# Side-chain changes in a minibinder against a Marinomonas DUF2789 protein

The site on this DUF2789 domain-containing protein from Marinomonas mixes nonpolar side chains with charged ones, many of them acidic. A binder has to cover the nonpolar surface without leaving nearby charges cut off from both water and a partner.

Target sequence: METQVHSINALFEQLGLDGTKRGIEKFVVASAPIPSHVNLWDAPIWTEAQATALKQMKADDADWSEVVDQLDVMLRA

Starting design, a 73-residue minibinder: MSEEEIRKEIILIIIEMFLILNEGGDEEKIHEKIEKIKKKLKEMKSPEEFERKLERILRIIKRREERRKRKSQ

The two are predicted to dock like this:
């Protein structure tokens, strides 16, 4: 399965979440807004594994970092 | 329309826009989504918070589009 594209869909699948458009919409509507003063990965909506993955993707890969920033904006909307 | 309903619509437009951007970024479709977000922000009673959020969104889009522009040159 080709998942090398850095997309919100692929990010959700990396976190073990439903990566379809509908799955992304449901998660974000249910979870937003996260507290404005905490890092994305410190918000109380993640498991420890998910928080670790987000932090690592933000730090280690410029392409994933852009997608993580997109998620951050969605969740603070 | 209530502010909660407007907020939900804005969230859905933002998600759709980033999905398009991630798939190669059709500039015309991205522009349409940005204009929809702007229109929805004008419908809100207190748009100042969303104007700051809109600025962040535009910065993300600009940064990604400049990366693509460099790759295509």
């Amino acid at each position: 399965m080709e998942t090398q594209v850095h997309s919100i869909n692929a990010l959700f699948e990396q976190l073990g979440l439903d990566g379809t458009k509908r799955g992304i919409e449901k998660f974000v509507v249910a979870s937003a807004p996260i507290p404005s003063h905490v890092n994305l990965w410190d918000a109380p909506i993640w498991t420890e594994a998910q928080a670790t993955a987000l932090k690592q993707m933000k730090a280690d890969d410029a392409d994933w970092s852009e997608v993580v920033d997109q998620l951050d904006v969605m969740l603070r909307a | 329309m209530s502010e909660e309903e407007i907020r939900k619509e804005i969230i859905l437009i933002i998600i759709e826009m980033f999905l398009i951007l991630n798939e190669g970024g059709d500039e015309e479709k991205i522009h349409e989504k940005i204009e929809k977000i702007k229109k929805k922000l004008k419908e809100m009673k207190s748009p100042e918070e969303f104007e700051r959020k809109l600025e962040r969104i535009l910065r993300i889009i600009k940064r990604r589009e400049e990366r693509r522009k460099r790759k295509s040159q």

Initially, binder helix 1 lies against target I24, V28, V73 and M74, while helix 3 runs past target V73 toward the acidic D69, E66 and D63. Each trial mutates the working design, the best binder so far, and is compared with it. All structures and binding outcomes here are computed, and none is measured.

## Trial 1: R68L

Binder R68, in helix 3, has no stable contact with the target. Its replacement by leucine is predicted to be harmless, with no real gain, and is not kept. L68 also stays off the target, which may explain the indifference.

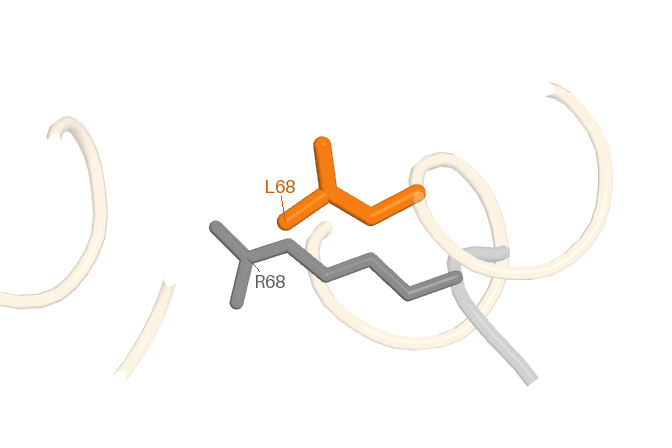
R68L, with the old side chain gray and the new one orange; target residues, blue in other close-ups, are too distant to appear. Throughout, dashed lines are the polar contacts of just the one model drawn; only those that persist from model to model count as bonds in the text.

## Trial 2: I60E

I60 in helix 3 rests against target D69 and V73. Glutamate here is predicted to be harmful and is rejected. E60 only grazes V73, and binder R56 loses its contacts with target D72 and V73. The mutation probably sacrifices nonpolar packing while placing a negative charge beside an acidic surface.

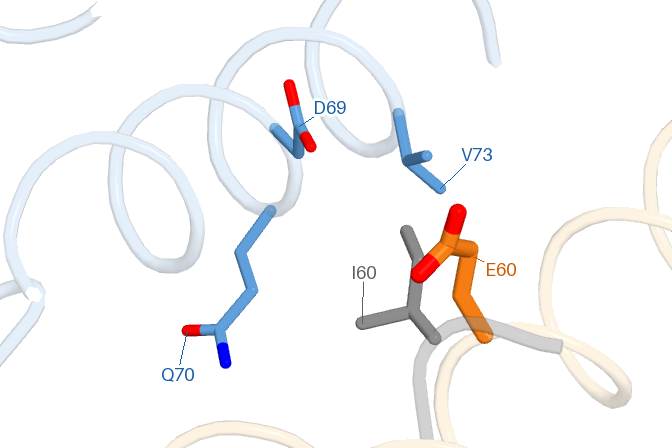
I60E with target D69, Q70 and V73.

## Trial 3: E16K and F18Y

In helix 1, E16 forms a salt bridge with target K21, and F18 lies against target Q70, V73 and M74. The pair is predicted to be very harmful and is discarded. No reliable binding arrangement emerges. Lysine may repel K21, and the tyrosine hydroxyl may be costly to bury, but their effects cannot be separated.

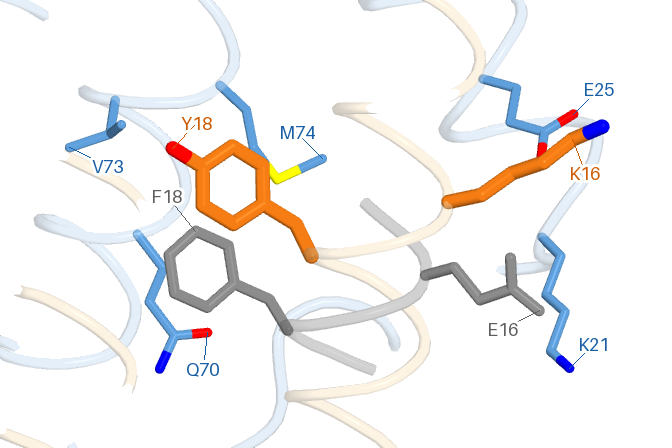
E16K and F18Y with target K21, E25, Q70, V73 and M74.

## Trial 4: L21V and K45M

Binder L21 in helix 1 brushes target Q70, while the loop residue K45 has no lasting target contact. Together the mutations are predicted to be helpful, and both enter the working design. Neither new side chain engages the target. Elsewhere, binder R7 gains a hydrogen bond to the backbone of target A32, and binder F50 leaves target A77. These contacts do not clearly explain the gain.

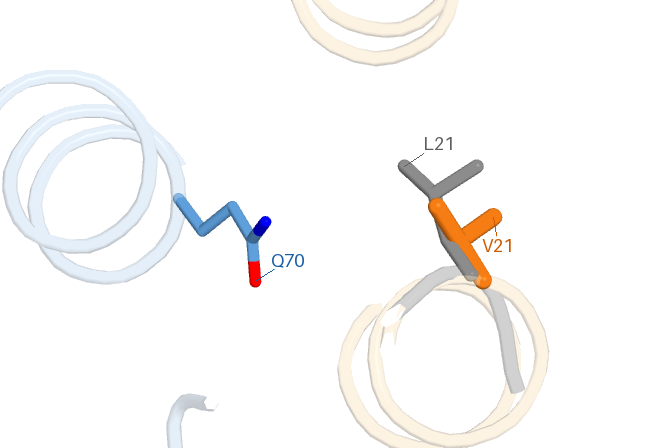
L21V beside target Q70.

## Trial 5: I15T and I34Y

I15 in helix 1 nestles among target I24, E25, V28 and M74, whereas I34 in helix 2 is outside the interface. This combination, predicted to be harmful, is dropped. T15 retains only M74, and Y34 makes no stable contact. Smaller, more polar threonine probably covers the patch poorly, although tyrosine could also disturb the binder's fold.

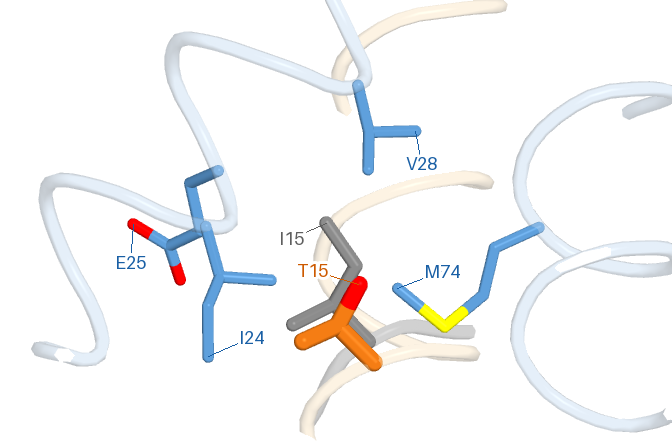
I15T with target I24, E25, V28 and M74.

## Trial 6: K40L

K40 in helix 2 has no regular partner on the target. Leucine is predicted to be harmless but offers no advantage, so lysine stays. L40 likewise finds no partner, and the contacts gained and lost elsewhere appear to have little net effect.

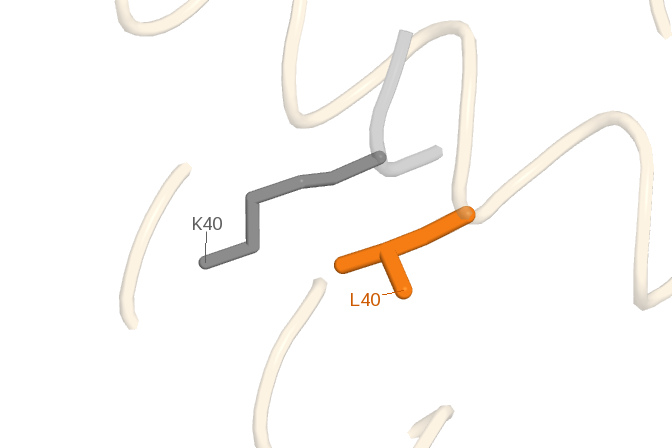
K40L, with the old binder superposed on the new pose and no target residue near enough to draw.

## Trial 7: F18Y and I60M

F18 contacts target Q70, V73 and M74, and I60 currently contacts target D69. Changing both is predicted to be very harmful, and neither change is retained. The binder can no longer be placed with confidence. Sharing F18Y with trial 3 casts suspicion on the added hydroxyl, though that mutation is not isolated in either trial.

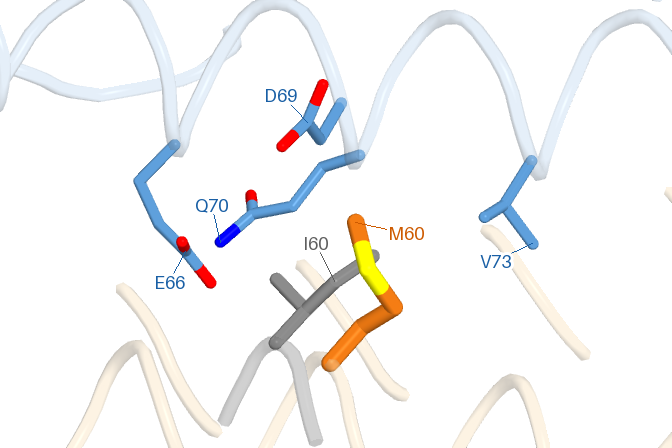
I60M with target E66, D69, Q70 and V73.

## Trial 8: R7V and L12V

In helix 1, R7 donates a hydrogen bond to the backbone of target A32, and L12 leans on target E25. The two valines are predicted to be harmful and are not adopted. V12 still reaches E25, but V7 has no stable contact. The lost hydrogen bond may matter, as may valine's weaker preference for helices.

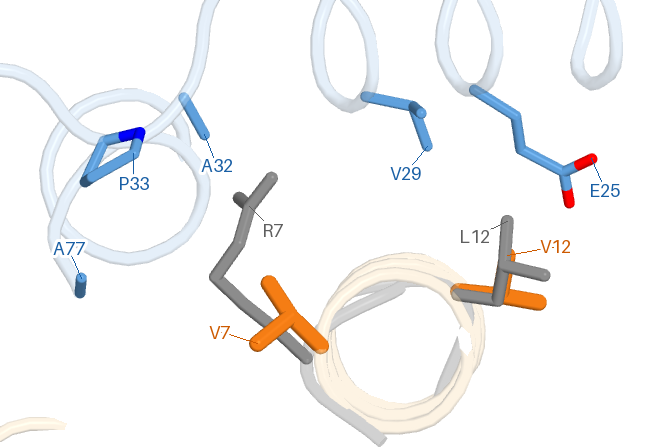
R7V and L12V with target E25, V29, A32, P33 and A77.

## Trial 9: R63K

R63 in helix 3 makes only glancing contact with target E66. The swap is predicted to be harmless, and the working design stays as it is. K63 has no lasting contact, while binder R7 moves its backbone hydrogen bond from target A32 to A77. Keeping the charge at a peripheral position plausibly changes little.

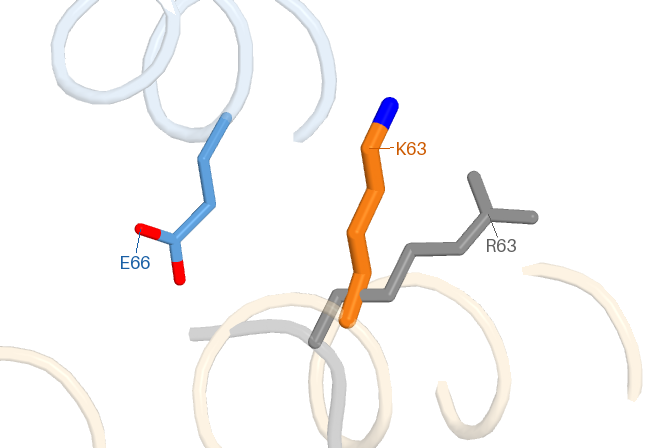
R63K beside target E66.

## Trial 10: R56F and R63A

R56 in helix 3 lies against target D72 and V73, forming a salt bridge with D72 near the like-charged target R76. Binder R63 skims target E66. The double mutation is predicted to be very harmful and is rejected. F56 scarcely reaches V73, and A63 has no stable contact. Removing two positive charges near an acidic surface may be costly, or the rigid ring may fit poorly.

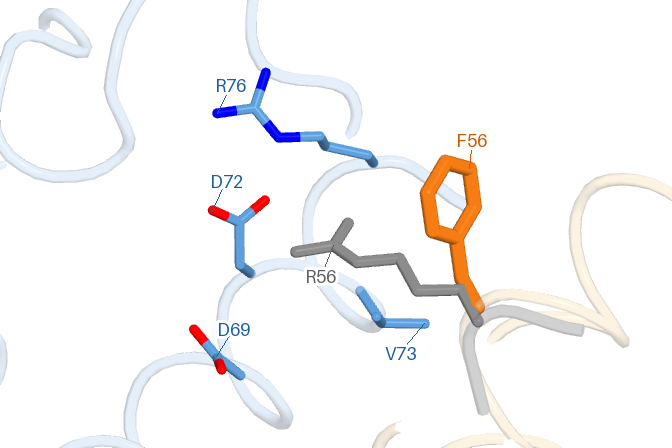
R56F with target D69, D72, V73 and R76.

## Trial 11: L19M and K53W

L19 in helix 1 touches target I8 and K21, and K53 in helix 3 hydrogen-bonds to the backbone of target R76. Jointly, the mutations are predicted to be harmful and are set aside. M19 keeps only K21. W53 covers target V73, R76 and A77 but loses the hydrogen bond, and binder R56 parts from target D72. The bulky ring may unsettle its neighbours, though methionine could share the blame.

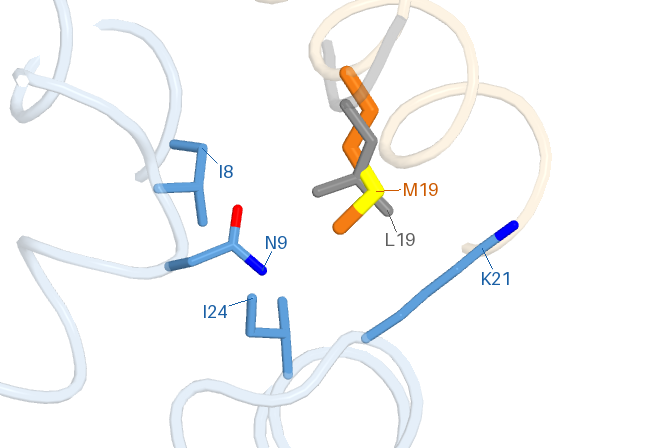
L19M with target I8, N9, K21 and I24.

## Trial 12: R56Q

R56 pairs with target D72 and touches V73, close to target R76. Glutamine is predicted to be harmless, without improving the design, and is not carried forward. Q56 merely grazes V73, so the salt bridge appears dispensable, perhaps because repulsion from R76 disappears with it. Loss of that bridge alone is thus unlikely to explain trial 10.

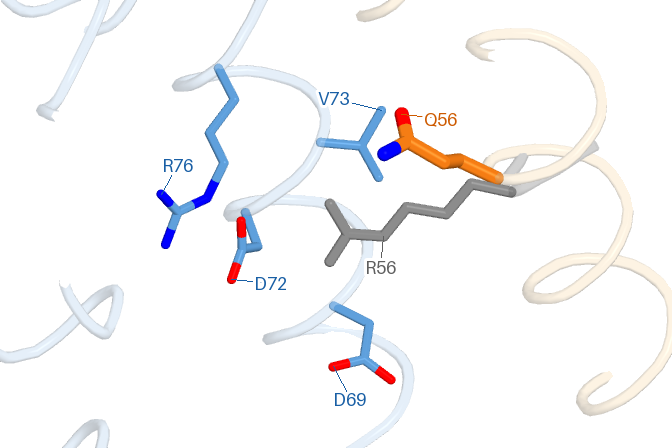
R56Q with target D69, D72, V73 and R76.

## Trial 13: I14L and L19I

In helix 1, I14 contacts target M74, and L19 contacts target I8 and K21. The exchange of isomers is predicted to be helpful, and both mutations join the working design. L14 reaches target V73 as well as M74, while I19 only brushes target N9 and K21. Binder R7 shifts from target A32 to A77. Different branching may improve the nonpolar fit, but neither mutation can be credited alone.

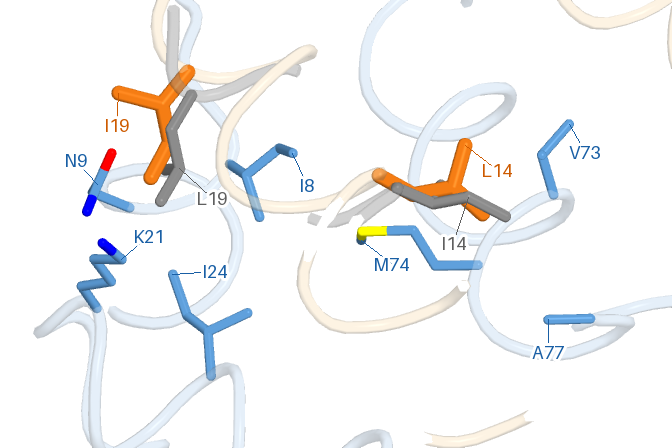
I14L and L19I with target I8, N9, K21, V73 and M74.

## Trial 14: I15F and I60E

I15 now sits against target I24, E25 and M74, and I60 against target D69 and V73. This pair is predicted to be very harmful and is discarded. The binder shifts, with F15 additionally reaching target I8 and K21 and E60 losing stable contact. I60E is already unfavorable alone in trial 2, so the ring's role is uncertain; its wider contacts do not rescue the pair.

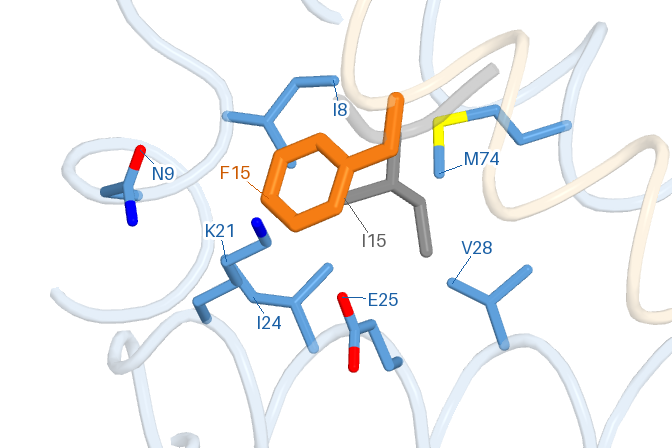
I15F with target I8, K21, I24, E25 and M74.

## Trial 15: E16V and R56K

E16 forms a salt bridge with target K21, near target E25, while R56 engages target D72 and V73. The mutations are predicted to be very harmful, leaving the working design unchanged. No dependable pose is found. Since position 56 tolerates glutamine, losing E16 is the likelier cause, consistent with trial 3 but unproven.

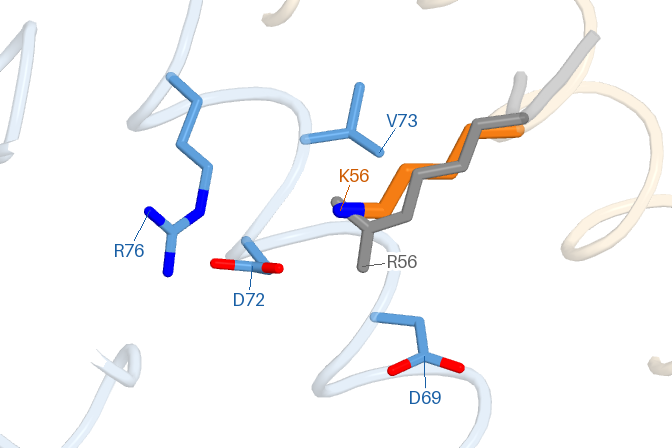
R56K, with the variant superposed on the earlier design's pose, beside target D69, D72, V73 and R76.

## Trial 16: R7K and I11V

R7 lies against target P33 and A77 and hydrogen-bonds to the A77 backbone. One helical turn away, I11 touches target V28, V29 and A77. Shortening both is predicted to be harmful, and the originals stay. K7 hardly reaches A77, and V11 keeps only V28, suggesting that this end of the interface depends on side-chain reach.

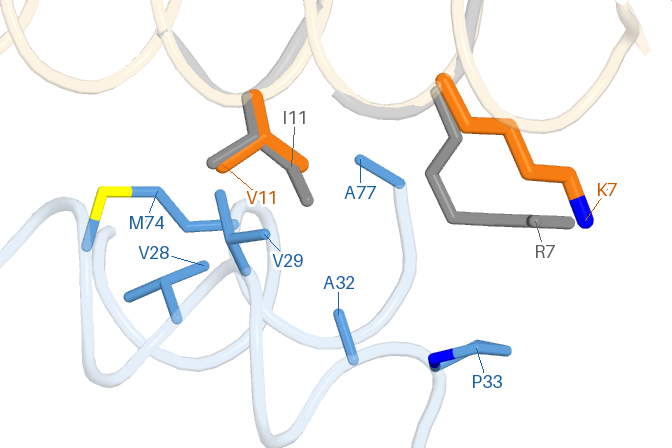
R7K and I11V with target V28, V29, P33 and A77.

## Trial 17: R7F

R7, with its contacts to target P33 and A77, now changes alone. Phenylalanine is predicted to be harmful and is not kept. F7 lies on target A32, P33 and A77, but its ring cannot donate the hydrogen bond, and binder I11 loses target V29 and A77. Arginine's combination of length and hydrogen bonding probably suits this position, which also fits the valine and lysine variants.

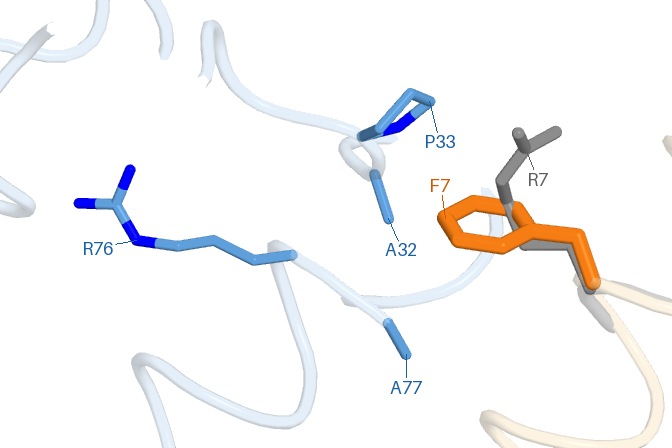
R7F with target A32, P33, R76 and A77.

## Trial 18: R68L

R68 still has no stable target contact when the mutation from trial 1 recurs. Here it is predicted to be very helpful, and it enters the working design. L68 also stays off the target, but binder K71 gains a salt bridge with target E2, while binder F18 loses contact with target I8. Leucine may stabilize or reposition the end of helix 3, although the contacts do not readily explain so large a gain.

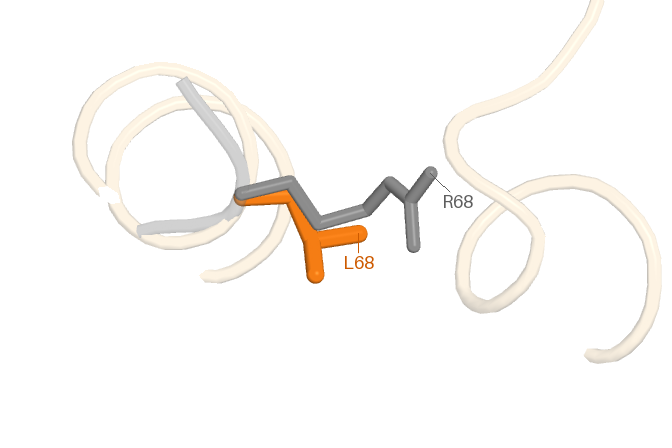
R68L, with no target residue close enough to be shown.

## The final design: I14L, L19I, L21V, K45M and R68L

The design from trial 18 is the best overall and is predicted to bind far better than the start, with a confidently modelled interface.

Final sequence: MSEEEIRKEIILILIEMFIIVNEGGDEEKIHEKIEKIKKKLKEMMSPEEFERKLERILRIIKRREERLKRKSQ

That design also serves as the reference for the following comparison.

## Trial 19: F18Q and I19V

F18 lies against target Q70, V73 and M74, while I19 lightly touches target N9 and K21. The pair is predicted to be very harmful and is rejected. No credible pose remains. Replacing the aromatic ring with a polar amide probably removes central packing, though a contribution from valine cannot be excluded.

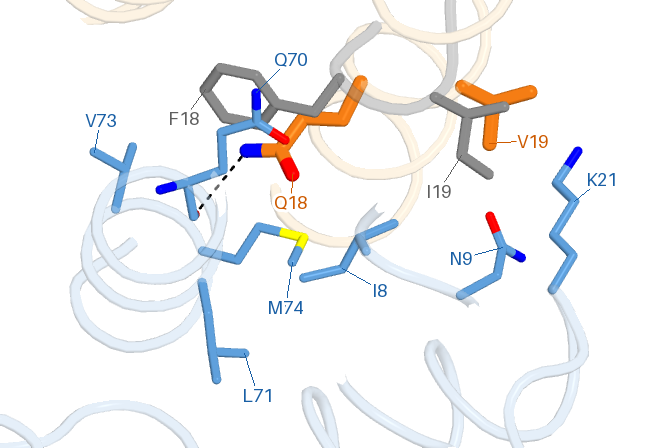
F18Q and I19V with target N9, K21, Q70, V73 and M74.

## What this target wants from a binder

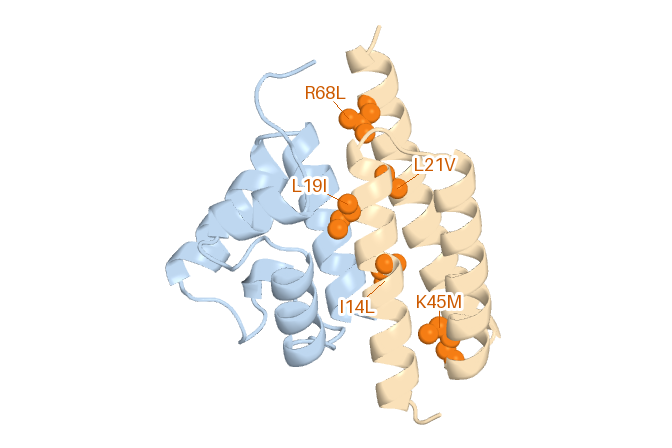
The final complex, with the target pale blue, the binder pale orange and side chains that differ from the start as orange spheres.

The predictions favor a nonpolar binder face made of I11, L14, I15 and F18 on helix 1 and I57 and I60 on helix 3, covering target I24, V28, V29, V73, M74 and A77. Around it, they favor arginine at binder position 7 to reach the target backbone and, less certainly, glutamate at 16 opposite target K21. Binder N22 and K53 add hydrogen bonds, while R64, R67 and K71 meet the acidic target E2, D63 and E66. Binder position 56 accepts glutamine as well as arginine.

The predictions disfavor glutamate at binder position 60 and phenylalanine at 7. Paired mutations also argue against added polarity at 15 or 18, and bulky aromatics at 15 or 53 add contacts in designs that nonetheless fare worse. Positions outside the interface can matter too, but the predicted benefit of leucine at 68 appears to depend on the rest of the sequence.